Engineer: A single tryptophan stands out in the helical site on our target, a bacterial HTH-type transcriptional regulator.

The target sequence is: MPQTSDSIEHRFIESMGRISRFWGFSKLMGQLYGLLYLTQEPMNLDLMAEGLGVSKGSISTNIRALERLGMVKKVWVKADRKDYYQAETNFMEIVTGILQEREKKEFDNALRTVSECLKEALSFEGSERTDFVKQRLENMQDFFNLIDQTVFSILALLQNQSKPEQ

The starting minibinder is: SKKELKKEAKKYYKEAKKGYKQVAKMIEEAEEEDDDDSDIIIEILEQPKRLFAILIIALILLLKQIDEEQ

How do they meet?

Analyst: That tryptophan is the target's W23. The binder's second helix lies against it and a largely hydrophobic surface, while the first helix reaches target F143, I154 and L157. All structures and outcomes here come from computer modelling, not measurement. Each trial makes swaps in the best binder so far, the parent, and is compared with it.

Engineer: The first trial changes Q to M at position 22 and F to V at position 52.

Analyst: The modelled interface deteriorates. Methionine leans on target F143 as glutamine does, but valine loses the ring's contact with target I147. Its shorter reach is the likelier cause, and new hydrogen bonds from binder Q47 to target E103 do not compensate.

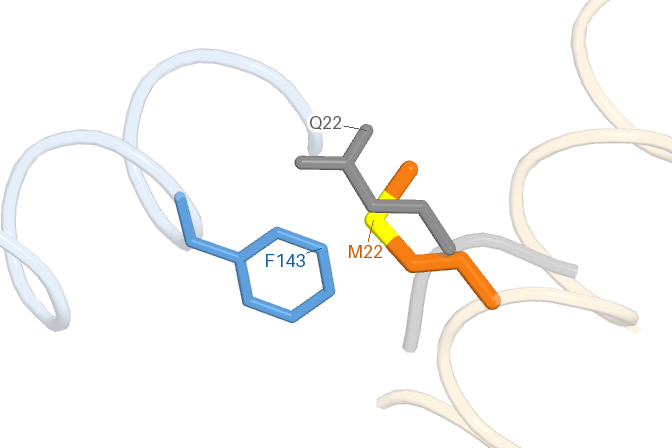
Q to M at position 22 beside target F143, with the old side chain gray, the new one orange and target residues blue. Each close-up shows one of several predicted models, with close polar atoms joined by dashes; the text counts only contacts that most of the models share.

Engineer: What about P to M at position 48 with L to V at position 51?

Analyst: That is predicted to be very damaging, and no reliable binding arrangement emerges. In the parent, both residues touch target F107, with the proline also meeting F144 and the leucine E103 and V151. Either swap could spoil that fit.

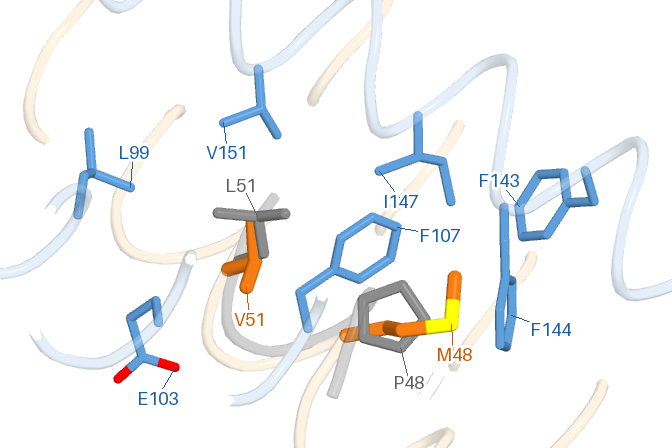
P to M at position 48 and L to V at position 51, near target F107, F144 and V151.

Engineer: And Q to K at position 22, plus D to E at position 39?

Analyst: These are predicted to be harmless but bring no gain, so the parent stays. Lysine keeps the contact with target F143, probably through its hydrocarbon stem. Neither acid at binder position 39 engages the target steadily.

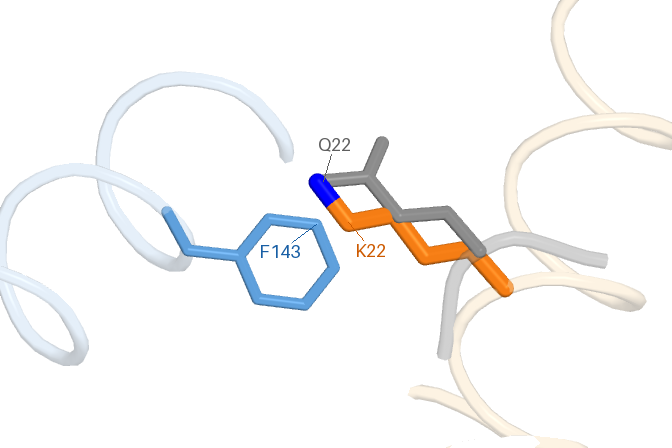
Q to K at position 22 beside target F143.

Engineer: Suppose we change A to E at position 58 and L to A at position 62.

Analyst: The pair is expected to hurt badly, leaving the binder's placement uncertain. The parent's A58 sits against target L158, where a charge would be costly to bury. Shortening binder L62 may also sacrifice its contacts with target L157 and Q161.

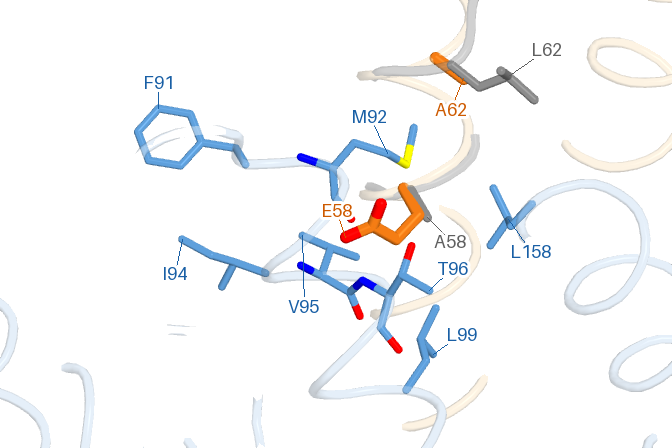
A to E at position 58 and L to A at position 62, laid onto the parent's pose near target V95, L99 and L158.

Engineer: How about L to A at position 55 and L to I at position 61?

Analyst: The modelled interface improves, and this becomes the parent. Alanine keeps target I154 but gives up L99, while isoleucine keeps target M92 and trades F91 for V95. The second helix may settle more comfortably, though neither swap can be credited alone.

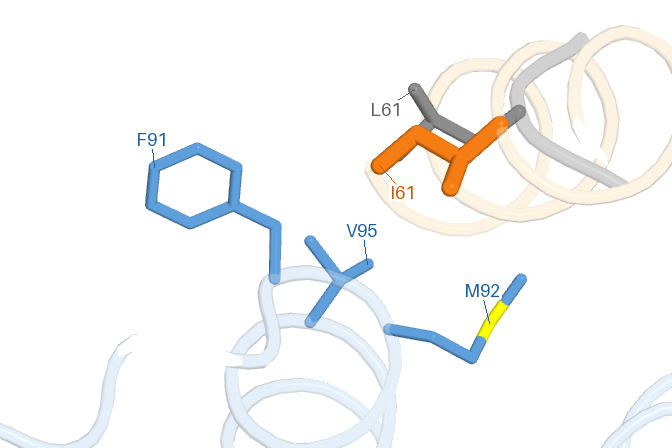
L to I at position 61 among target F91, M92 and V95.

Engineer: Next is Q to Y at position 47 with A to W at position 58.

Analyst: This is computed to be highly unfavorable, with no dependable model of the complex. The parent's Q47 touches target A110, and its A58 touches L158. Tryptophan plausibly overcrowds the alanine's space, but the tyrosine could share the blame.

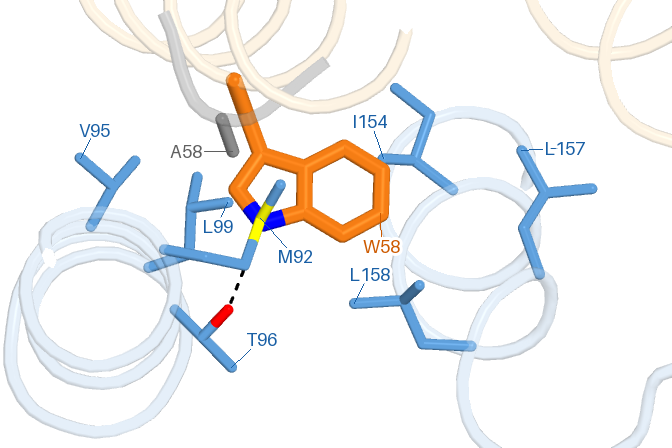
A to W at position 58 near target V95, L99 and L158.

Engineer: What happens with D to W at position 37 and L to I at position 51?

Analyst: They are expected to hurt. Tryptophan only grazes target R129 and V133, little more than aspartate manages. Isoleucine keeps the leucine's partners and adds target L99 and K104, while binder L5 loses target Q161. The contacts offer no clear explanation, and touching more residues need not mean fitting better.

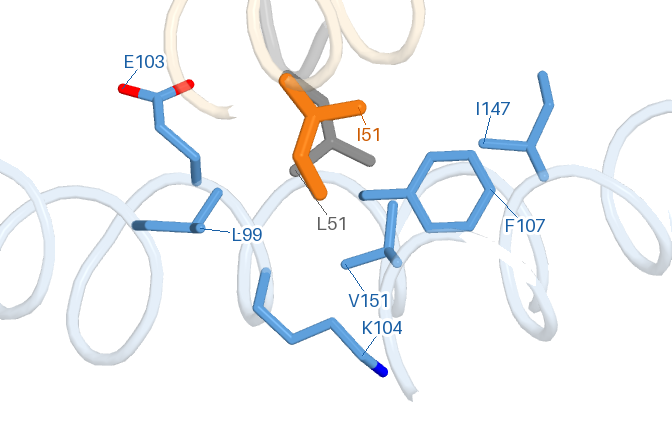
L to I at position 51 amid target L99, E103, K104, F107 and V151.

Engineer: Consider R to Q at position 50 and L to I at position 59.

Analyst: The combination is predicted to be severely harmful, and the binder finds no convincing position. Despite the nearby positive charge of target R102, the parent's arginine rests on W23 and forms salt bridges with E103 and E106, which neutral glutamine cannot make. Isoleucine might also disturb the leucine's fit against target I154.

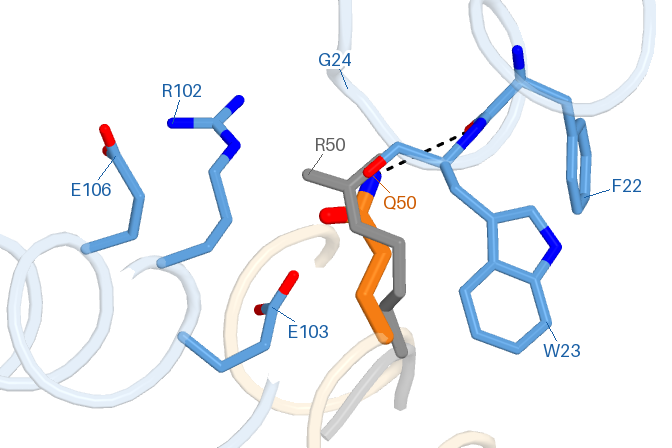
R to Q at position 50 near target W23, R102, E103 and E106.

Engineer: And L to I at position 45 with R to K at position 50?

Analyst: Here the modelled interface deteriorates. Isoleucine retains target F144 but loses M140. Lysine loses the target's W23 and both salt bridges, yet stays near R102. Positive charge alone seems insufficient, perhaps because arginine's broad, flat tip can meet a ring and acids together.

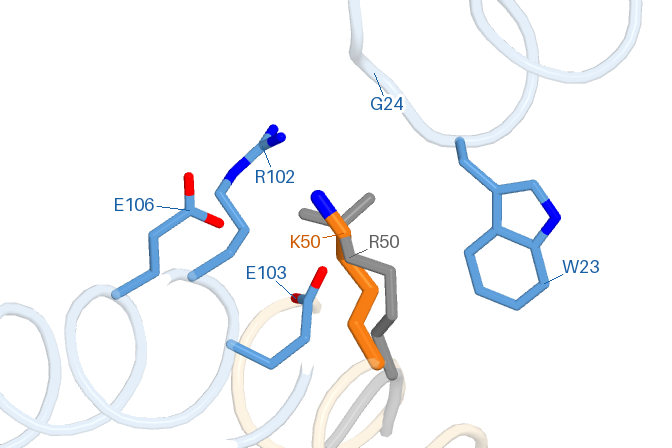
R to K at position 50 near target W23, R102, E103 and E106.

Engineer: Take G to A at position 19 and I to E at position 41.

Analyst: Together they are predicted to be advantageous, and both carry forward. Where isoleucine only brushes target M140, glutamate rests against it and pairs with R136. Alanine adds faint contact with target F143 and I147, and may steady the first helix better than glycine. Binder E15 also gains a hydrogen bond to target T150.

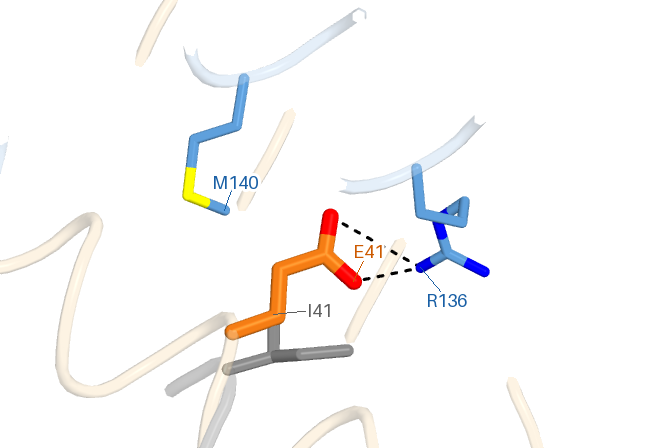
I to E at position 41 beside target R136 and M140.

Engineer: What of Y to L at position 12 and Q to K at position 47?

Analyst: The pair is computed to be favorable, giving a new parent. Leucine keeps target S153 and I154 and adds L157. Lysine turns glutamine's simple contact with target E106 into a salt bridge and reaches A110. Binder F52 also picks up target I154. Packing and charge pairing may both contribute.

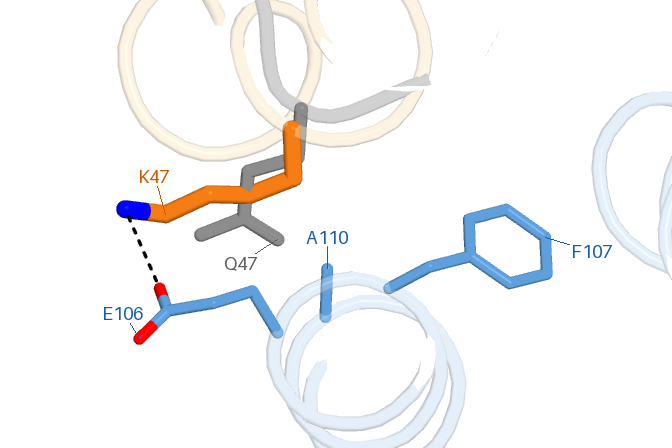
Q to K at position 47 near target E106, F107 and A110.

Engineer: Now E to M at position 8 and L to Y at position 12.

Analyst: The modelled interface deteriorates sharply. Methionine keeps glutamate's contact with target L157, and tyrosine adds T150 to the leucine's partners. However, binder E15 loses its hydrogen bond, F52 loses target I154, and L62 loses target Q161. Earlier parents accommodate this tyrosine, so its bulk hardly explains so large a drop.

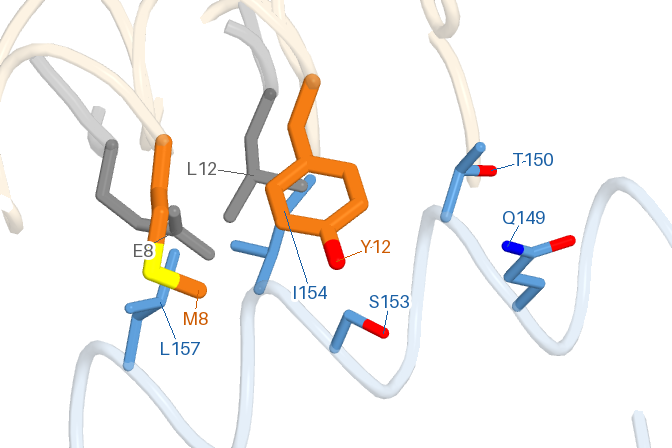
E to M at position 8 and L to Y at position 12, near target T150, S153, I154 and L157.

Engineer: How does P to M at position 48 fare with R to S at position 50?

Analyst: It is expected to hurt greatly, and no trustworthy complex results. Serine is too short and lacks the charge to replace arginine against target W23 and E103. Both trials replacing the binder's proline go badly, hinting that its compact ring suits target F107 and F144, though neither isolates it.

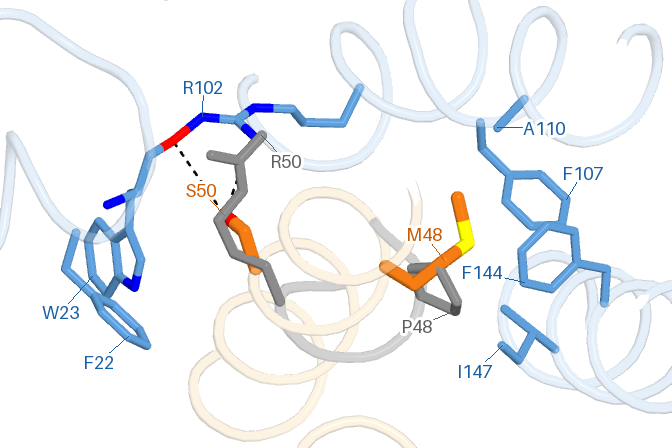
P to M at position 48 and R to S at position 50, near target W23, F107 and F144.

Engineer: And A to N at position 58 with L to W at position 59?

Analyst: These are predicted to be very harmful, with the binding geometry unresolved. The parent's alanine nestles against target V95 and L158, and its leucine against I154. Asparagine would bring polar groups into a greasy spot, and tryptophan may be too large.

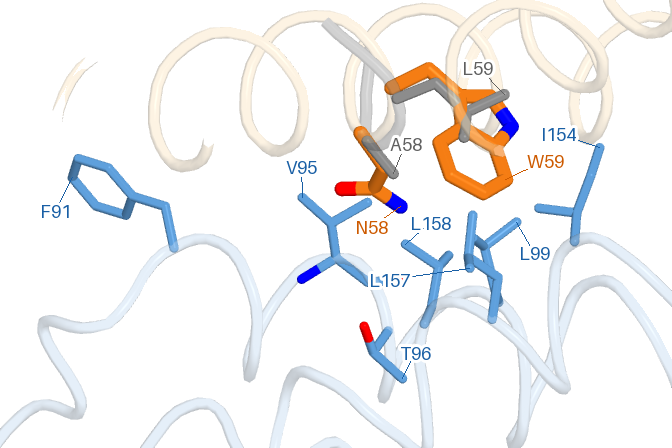
A to N at position 58 and L to W at position 59, laid onto the parent's pose near target V95, I154 and L158.

Engineer: What about L to T at position 12 and F to Y at position 52?

Analyst: That pairing is computed to be unfavorable. Threonine loses target S153, while tyrosine keeps I147 and T150 but loses V151 and I154. Its hydroxyl may suit this nonpolar patch poorly. Binder E15 also loses its hydrogen bond, and binder L59 loses target I154.

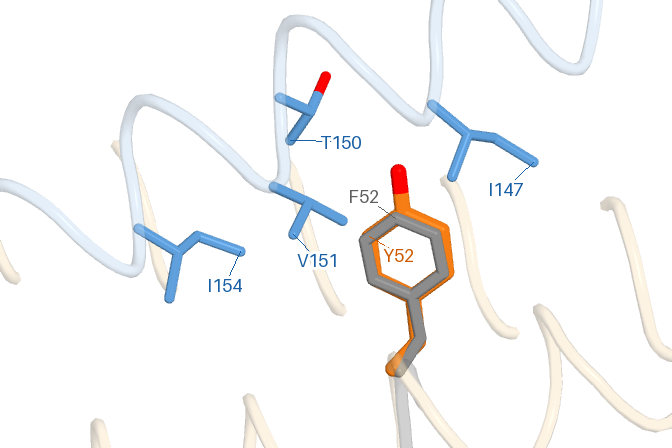
F to Y at position 52 among target I147, T150, V151 and I154.

Engineer: Then A to M at position 19 and E to R at position 33?

Analyst: They are predicted to be tolerated, with no real change, so the parent stays. Methionine makes fuller contact than alanine, meeting target L146, I147 and T150. Arginine forfeits glutamate's salt bridge with target R136, and binder E15 and F52 both lose T150. Gains and losses may cancel.

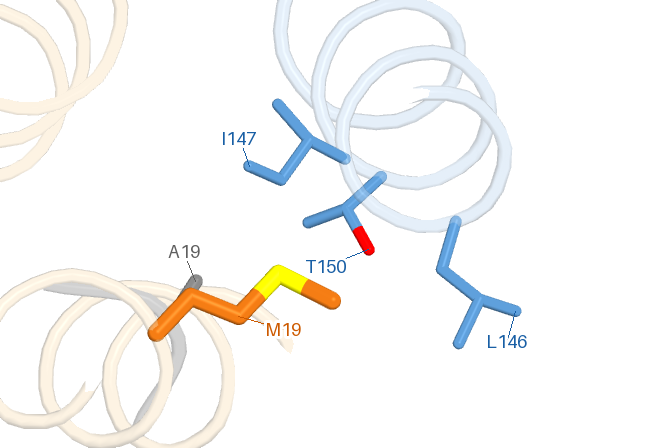
A to M at position 19 beside target L146, I147 and T150.

Engineer: Which design comes out best?

Analyst: The one carrying L12, A19, E41, K47, A55 and I61. Its interface is confidently modelled and predicted to be far better than the starting one.

Its sequence is: SKKELKKEAKKLYKEAKKAYKQVAKMIEEAEEEDDDDSDIEIEILEKPKRLFAIAIIALIILLKQIDEEQ

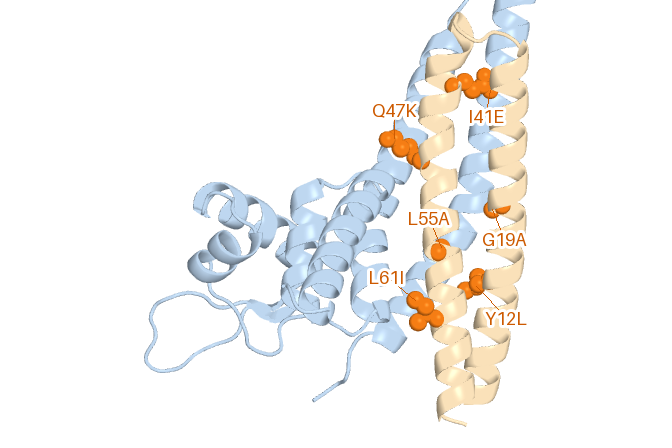
The final complex, with the target pale blue, the binder pale orange and side chains that differ from the start as orange spheres.

Engineer: So what does this target want from a binder?

Analyst: With the caveat that every swap comes paired, the predictions favor a closely fitted, hydrophobic second helix. That means binder L45 on target M140 and F144, P48 and L51 around target F107, and F52 along target I147 to I154. Small alanines suit binder positions 55 and 58, with aliphatic side chains at 54, 59, 61 and 62. On the first helix, they favor L12 against target I154 and L157, while position 22 accepts glutamine or lysine.

Around that core, they favor complementary charges: binder R50 at target W23 and E103, K47 at target E106, and E41 at target R136. They argue against bulk or polarity at binder position 58, a shorter or more polar side chain at 52, and replacing P48 or R50.